The starting design was a 93-residue minibinder that lay with its β-sheet against a DUF3037 domain-containing protein from Comamonadaceae.

Target sequence: MNELCLYAIARFMPFVETEEFANVGVVLFAPAQRYFGFQLLADAPQRITQFFATLQAPVFQRAMHDLREELERLPSLFAQRDATAGMALWQELIKPKSSQIRFSTERIVLTEHPAEQLPQLYRRYVTHSPLPAQPAPNPGANPAPPNAITTP

Starting binder sequence: GIIEIKIKDEDLEDVINGEDPLVIETDNYIIRVYPYEKDGYIMLEIEVLDKDGNELFPFPILFLLSKDGEQVRDVIVEDANGNEYTVRVRYRR

Backbone model:
Amino acid sequence: MNELCLYAIARFMPFVETEEFANVGVVLFAPAQRYFGFQLLADAPQRITQFFATLQAPVFQRAMHDLREELERLPSLFAQRDATAGMALWQELIKPKSSQIRFSTERIVLTEHPAEQLPQLYRRYVTHSPLPAQPAPNPGANPAPPNAITTP
Amino acid sequence: GIIEIKIKDEDLEDVINGEDPLVIETDNYIIRVYPYEKDGYIMLEIEVLDKDGNELFPFPILFLLSKDGEQVRDVIVEDANGNEYTVRVRYRR
Repeated sequence: MNELCLYAIARFMPFVETEEFANVGVVLFAPAQRYFGFQLLADAPQRITQFFATLQAPVFQRAMHDLREELERLPSLFAQRDATAGMALWQELIKPKSSQIRFSTERIVLTEHPAEQLPQLYRRYVTHSPLPAQPAPNPGANPAPPNAITTP
Repeated sequence: GIIEIKIKDEDLEDVINGEDPLVIETDNYIIRVYPYEKDGYIMLEIEVLDKDGNELFPFPILFLLSKDGEQVRDVIVEDANGNEYTVRVRYRR
């Protein structure tokens, strides 16, 4: 059974004045299953430290720590909410805020297995760039990758 | 592409109480909006059809609106052929 999932890309934007960002994670919500999941970078990969060369290392670590603490509370909260309340929590999570972590516009995907979709989205949006980082282990089967790069 | 859907609060009043959708015709699409109100929010289930009446997406698109005023919400979605669309709801009180 295919399940409708909403997802968004977590973006690290440490300098509001430049509006430059790097993708650092993915959040995913399946309303019918009351499922919430996320996957985040564990460490600052070379692309982040090179792109934000003036950034002090603890800034990224604190932003990711705070984000991880927030996201870790969410699976149980989403599990306790019907579709309307879950959508409200989801939209509060991803709405623009005064924060170094910003979320992309939400997207929709159909999948038979929301939890297995999450690492595939993470590979597509977060580890797709040329990073030496080691991603979190993939717990499920890998479908054909959707992320072959073509430009129009 | 961008599919913009402009909805005023008054447009929803009659269809929240009934089974029929709000129907919006644009140059390229027929849009059916099924609003449901719960706990101070309005959930929109949106079907997008081409001019031949075929569903553009194999699922309804979900938007949650509060009743607090003007809102613009975007969702990015792919059709069956992999073409990306931004579906934008602009809601006014």

Every structure and every effect on binding described here was predicted by computer, not measured.

The binder's sixth strand ran alongside the target chain. Binder I76 made backbone hydrogen bonds with target E106 and I108 and rested its side chain on T105 and R107. Binder V75, V77 and I61 gathered around target I108, while binder F59 reached from a loop to target L4, I108 and L110. Binder Y41, M43 and L64 covered a target helix bearing T84, M87 and A88, and binder R73 hydrogen-bonded to target Q91. Salt bridges joined binder K38 to target D82 and binder E84 to target R107.

Each round mutated the running best, initially this design. All mutations were in the binder.

## Round 1

I61→L + S66→K improved predicted binding and became the running best. Both positions lie on the fifth strand. I61 had packed against target I108, which the leucine only grazed, and neither serine nor lysine at 66 kept a steady contact with the target. The contacts do not explain the gain.

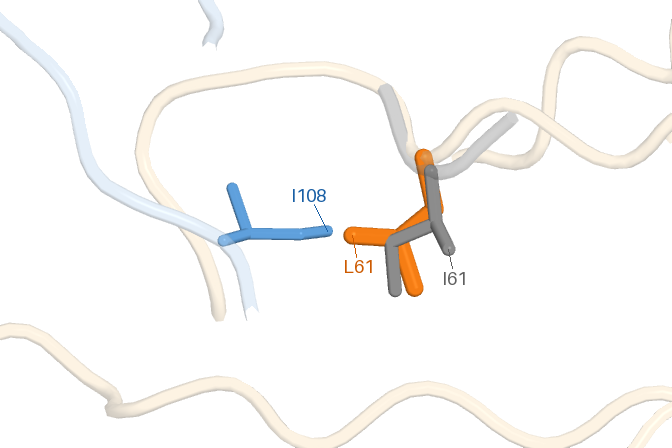
I61→L beside target I108, with the old side chain in gray, the new one in orange and the target in blue. In every panel, a dashed line is a polar contact in that particular model; only those that persist from model to model count as bonds in the text.

## Round 2

With P58→G + L62→H, computed binding went down sharply. Loop residue P58 had no lasting target contact, and L62, on the fifth strand, had only brushed target L4 and M87. The model could not place the variant confidently, so its new contacts are unknown. Glycine may have loosened the loop carrying F59, or polar histidine may have suited its greasy surroundings poorly.

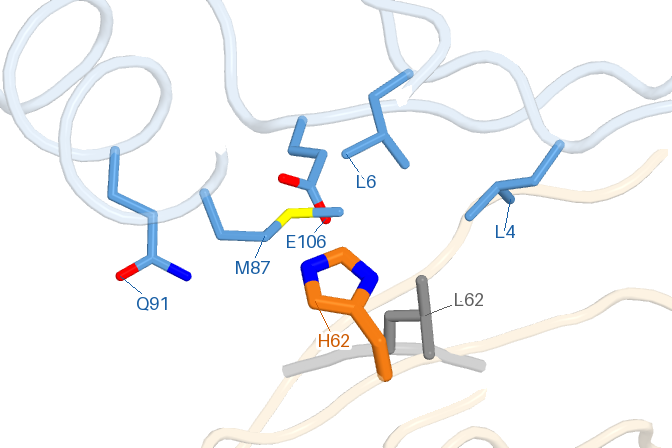
L62→H among target L4, L6, M87, Q91 and E106.

## Round 3

K38→L + E78→Q made the design far less likely to bind, by the model. Leucine could not replace the salt bridge from K38, on the third strand, to target D82. Glutamine removed a sixth-strand negative charge that had lightly touched target R124. No reliable pose emerged, perhaps because both mutations took away an attraction between opposite charges.

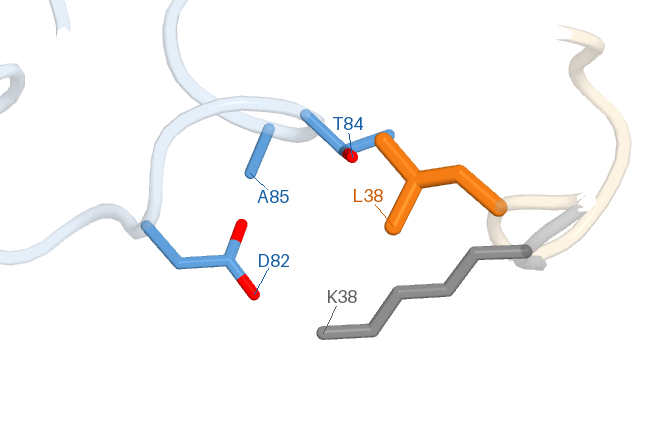
K38→L near target D82, T84 and A85, with the variant laid onto the earlier pose.

## Round 4

Predicted affinity fell steeply with K38→Q + F59→W, and the binder's placement became uncertain. Glutamine is polar but neutral, so the charge pairing with target D82 was again unavailable. F59 had fitted against target L4, I108 and L110, a hydrophobic patch where tryptophan's larger ring may have lacked room. Either mutation could account for the loss.

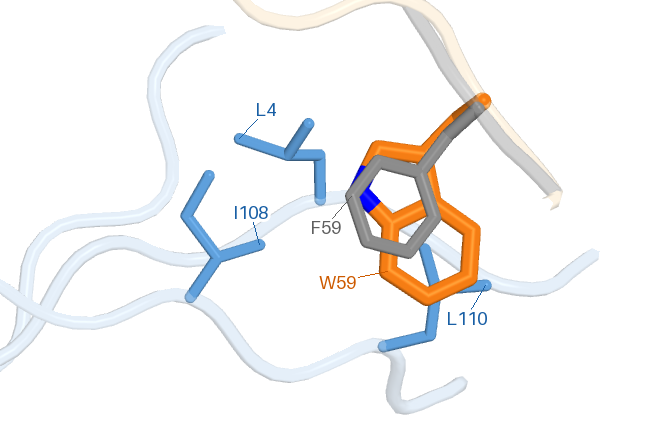
F59→W superimposed on the earlier pose, beside target L4, I108 and L110.

## Round 5

The predicted effect of Y41→I + P60→S was strongly negative. Y41, on the fourth strand, had covered target T84 and A88, while loop residue P60 just reached target L4. The variant had no dependable pose. Small helix residues leave a shallow surface that a flat ring may cover better than isoleucine, and losing proline may also have slackened the loop.

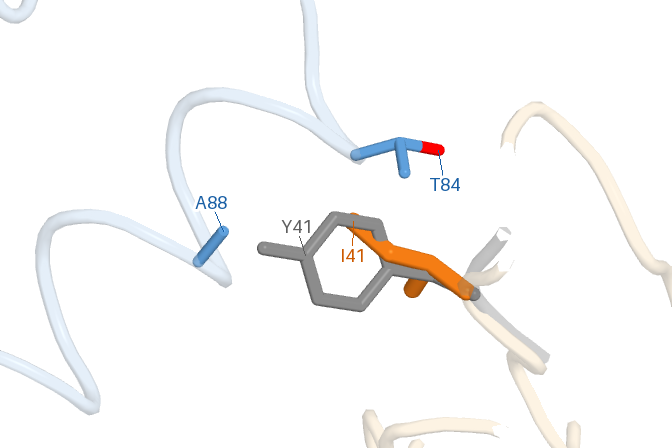
Y41→I overlaid on the earlier pose, facing target T84 and A88.

## Round 6

L64→P + I76→T greatly reduced predicted binding and left no convincing complex. L64, on the fifth strand, had lain against target M87, A88 and Q91, with a backbone hydrogen bond to Q91. Proline lacks an amide hydrogen and tends to disrupt strands. Threonine fits strands well, but offers less hydrocarbon than I76 had presented to target T105 and R107. Both changes were plausible liabilities.

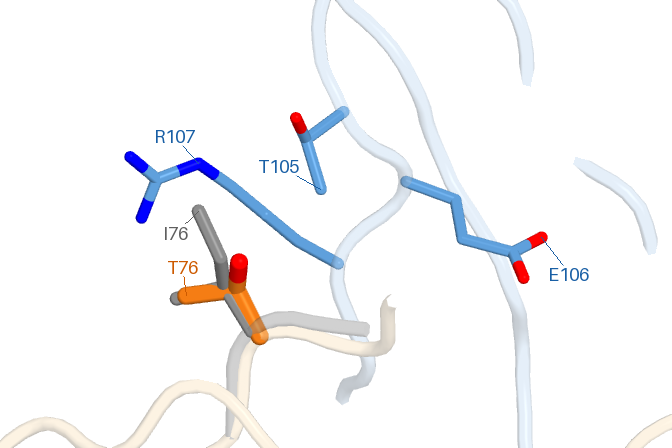
I76→T placed on the earlier pose, with target T105, E106 and R107.

## Round 7

Predicted affinity rose with D9→A + D74→E, and both mutations joined the running best. Position 9, in the first helix, had no steady target contact before or after. Position 74, on the sixth strand, skimmed target T105 and E106 either way. The contacts offer no explanation, though alanine favors helices and glutamate suits strands better than aspartate, so the binder's own fold may have benefited.

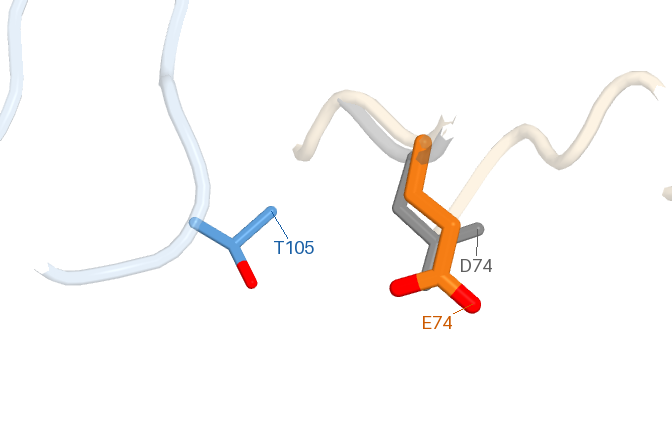
D74→E next to target T105.

## Round 8

After M43→Y + E74→K, computed binding went far down. M43, on the fourth strand, had nestled against target M87, but tyrosine hardly touched it. A rigid ring may follow that surface less well than flexible methionine. K74 kept the faint contacts with target T105 and E106, and putting a positive charge near that glutamate was not enough to rescue the pair.

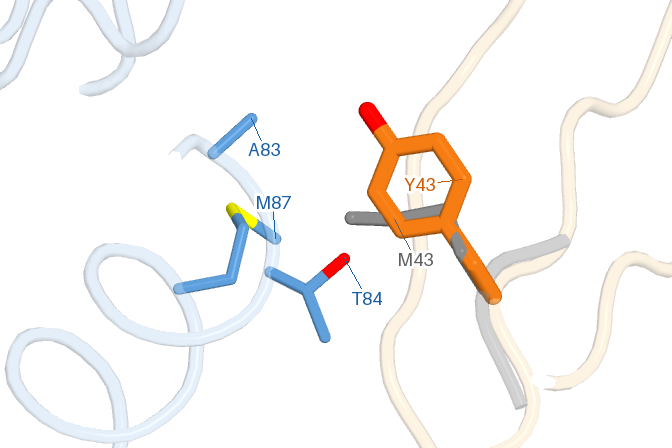
M43→Y beside target A83, T84 and M87.

## Round 9

L64→S + I76→V had a large negative predicted effect, and the model found no trustworthy pose. Both mutations shortened side chains that had packed on the target. Small, polar serine probably could not cover target M87 and A88 as leucine had, and valine offered one carbon fewer to target T105 and R107.

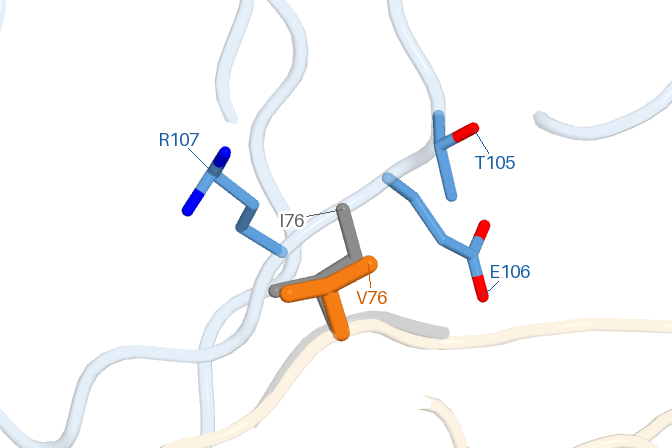
I76→V set onto the earlier pose, against target T105, E106 and R107.

## Round 10

The design carrying F59→I + E84→Y was much less likely to bind, by the model, and its position on the target was unresolved. Isoleucine is hydrophobic but may not span target L4, I108 and L110 as the phenyl ring did. On the seventh strand, tyrosine removed the charge that E84 had paired with target R107.

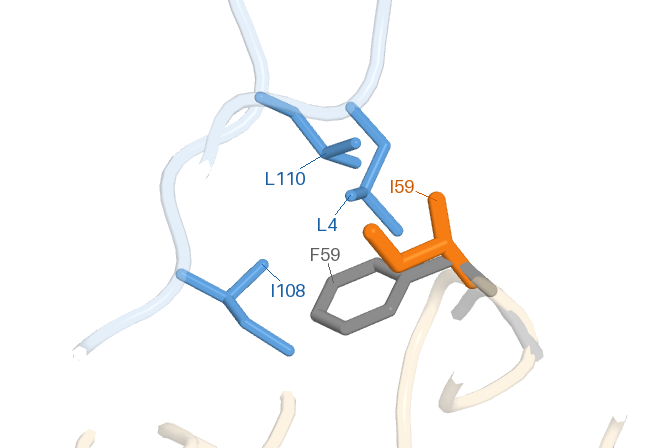
F59→I overlaid on the earlier pose, near target L4, I108 and L110.

## Round 11

Y41→H + L61→M sharply reduced predicted binding. Histidine made only glancing contact with target T84 and A88, where tyrosine had packed. Methionine, in contrast, engaged target I108 more fully than leucine had. The loss on the helix may have outweighed that gain, or closer packing at 61 may simply not have been useful.

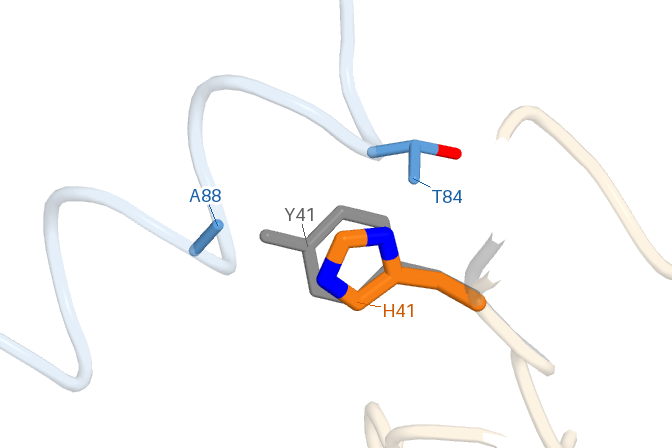
Y41→H by target T84 and A88, with the old binder laid onto the new pose.

## Round 12

Predicted affinity fell a long way with M43→A + I76→V. Alanine lost methionine's contact with target M87. V76 still rested on target T105 and R107 and kept the backbone hydrogen bond with E106, but the one with I108 disappeared. Binder V77 also came off target I108, suggesting that part of the strand pairing had loosened. Side-chain mutations can thus disturb backbone contacts too.

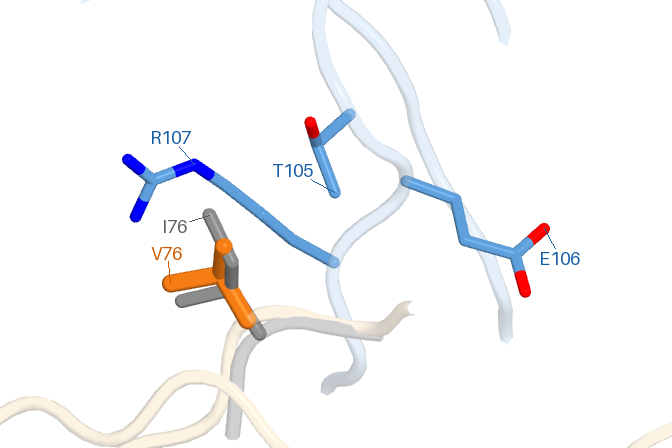
I76→V alongside target T105, E106 and R107.

## Round 13

L62→I + I76→W sent computed binding steeply down. I62 stayed peripheral, adding a light touch on target E106 to those on L4 and M87. W76 retained packing on target R107 and the backbone bond with E106, but lost T105 and the bond with I108. Binder V77 left target I108, and binder E84 lost its salt bridge to target R107. The bulky ring may have pushed this region out of alignment.

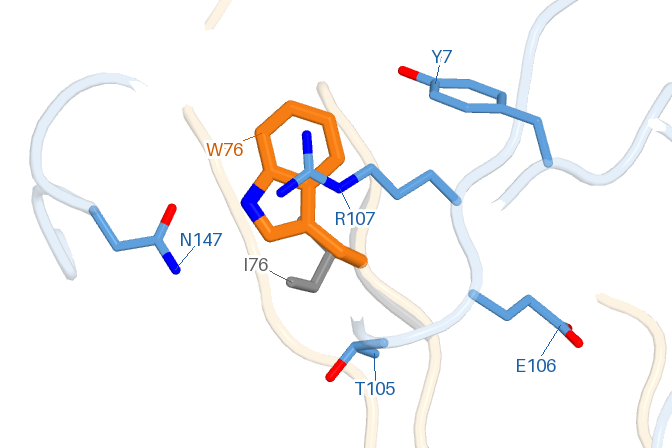
I76→W with target Y7, T105, E106, R107 and N147, the old binder superimposed on the new pose.

## Round 14

For M43→L + I76→V, the predicted effect was heavily negative, with no well-defined pose. Both swaps are conservative, yet branched leucine might not reach target M87 as methionine did, and valine trimmed the side chain facing target T105 and R107. All three pairs containing I76→V had fared badly, which cast suspicion on it, although each also altered another packing residue.

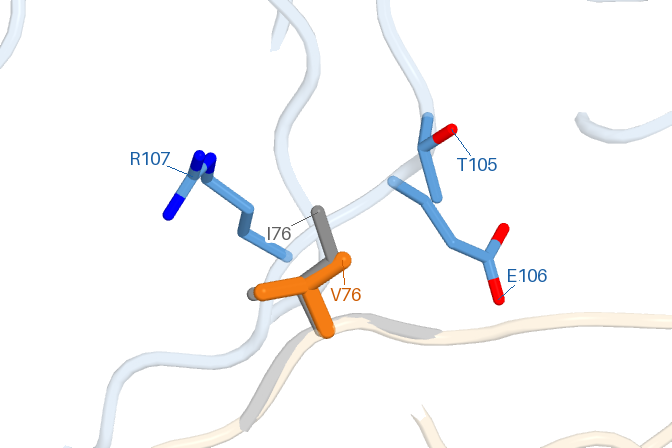
I76→V mapped onto the earlier pose, beside target T105, E106 and R107.

## Round 15

M43→W + L61→W reduced predicted binding, though less severely than the earlier losses. W43 kept the contact with target M87, spread onto A83 and T84, and hydrogen-bonded to T84. W61 pressed on target I108, which leucine had only grazed. However, binder K38 lost its salt bridge to target D82, and binder F59 no longer packed against target L4. The large rings seem to have gained their contacts at the expense of existing ones.

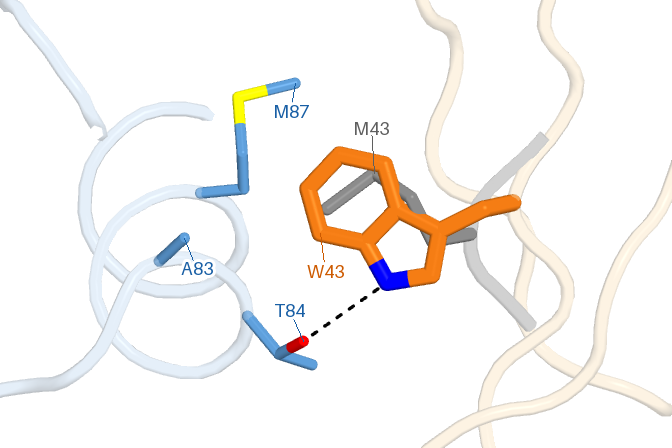
M43→W against target A83, T84 and M87.

## Round 16

With L62→Y + E74→I, the design became far less likely to bind, by the model, and could not be placed with confidence. L62 had been only marginally in touch with target L4 and M87, as had E74 with target T105 and E106. Such slight contacts explain little, although tyrosine may have crowded the space between the proteins.

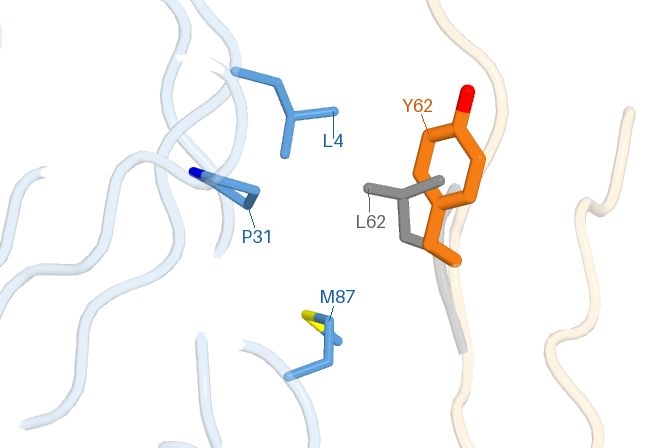
L62→Y near target L4, P31 and M87.

## Round 17

Computed binding went up with P60→K + V75→T, and this variant became the running best. K60 brushed target L4 much as proline had. On the sixth strand, V75 had packed against target E106, R107 and I108. Threonine kept the packing on E106 and I108 and added a hydrogen bond to E106, while binder L64 stopped packing on target Q91. Threonine has valine's shape with a hydroxyl replacing one methyl, which plausibly suits a site between a glutamate and an isoleucine. Its contribution cannot be separated from that of K60.

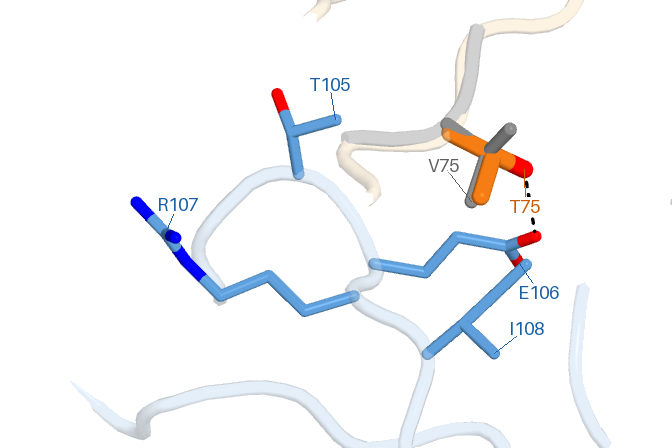
V75→T with target T105, E106, R107 and I108.

## Round 18

L61→D + E74→H made predicted affinity fall drastically, leaving no credible pose. Aspartate put a charge where leucine had bordered hydrophobic target I108, and shielding that charge from water would probably be costly. Histidine replaced a glutamate only loosely in contact with target T105 and E106, so its role is unclear.

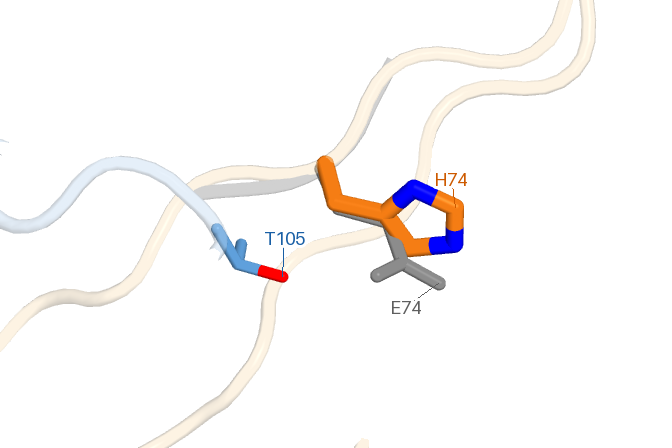
E74→H laid onto the earlier pose, near target T105.

## The overall best

The design from round 17 was the best overall, with predicted binding greatly improved over the start. It carried D9→A + P60→K + I61→L + S66→K + D74→E + V75→T.

Final binder sequence: GIIEIKIKAEDLEDVINGEDPLVIETDNYIIRVYPYEKDGYIMLEIEVLDKDGNELFPFKLLFLLKKDGEQVRETIVEDANGNEYTVRVRYRR

Its interface was confidently modelled and preserved most of the original arrangement. Binder E78, though unchanged, now formed a salt bridge with target R124. Binder D39 sat close to the like-charged target D82, a possible repulsion that no round tested.

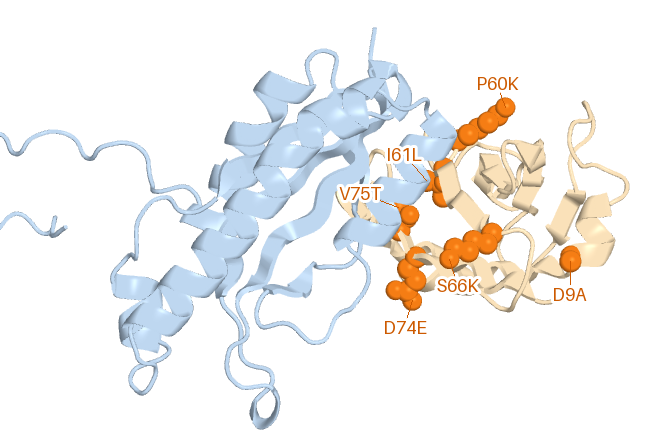
The final complex, with the target in pale blue, the binder in pale orange and the side chains that differ from the start as orange spheres.

## What this target wants

Because mutations came in pairs, preferences at single positions remain inferences. The predictions favor a binder strand whose backbone pairs with target E106 and I108, with isoleucine at binder position 76, valine at 77 and a small, branched hydrogen-bonding residue such as threonine at 75.

Around that strand, they favor hydrophobic side chains of matching shape: binder F59 on target L4, I108 and L110, and binder Y41, M43 and L64 across target T84, M87 and A88. The favored design also retained polar partners, with binder K38 facing target D82, R73 facing Q91, E78 facing R124 and E84 facing R107. Leucine at binder positions 61 and 62 and glutamate at 74 completed it.

The predictions argue against shrinking or enlarging I76, reshaping the residues that cover the helix, neutralizing the salt bridges, or putting proline at 64 or a negative charge at 61. They also caution against adding bulk merely to gain contact, and favor modest changes that leave the main packing and the strand pairing intact.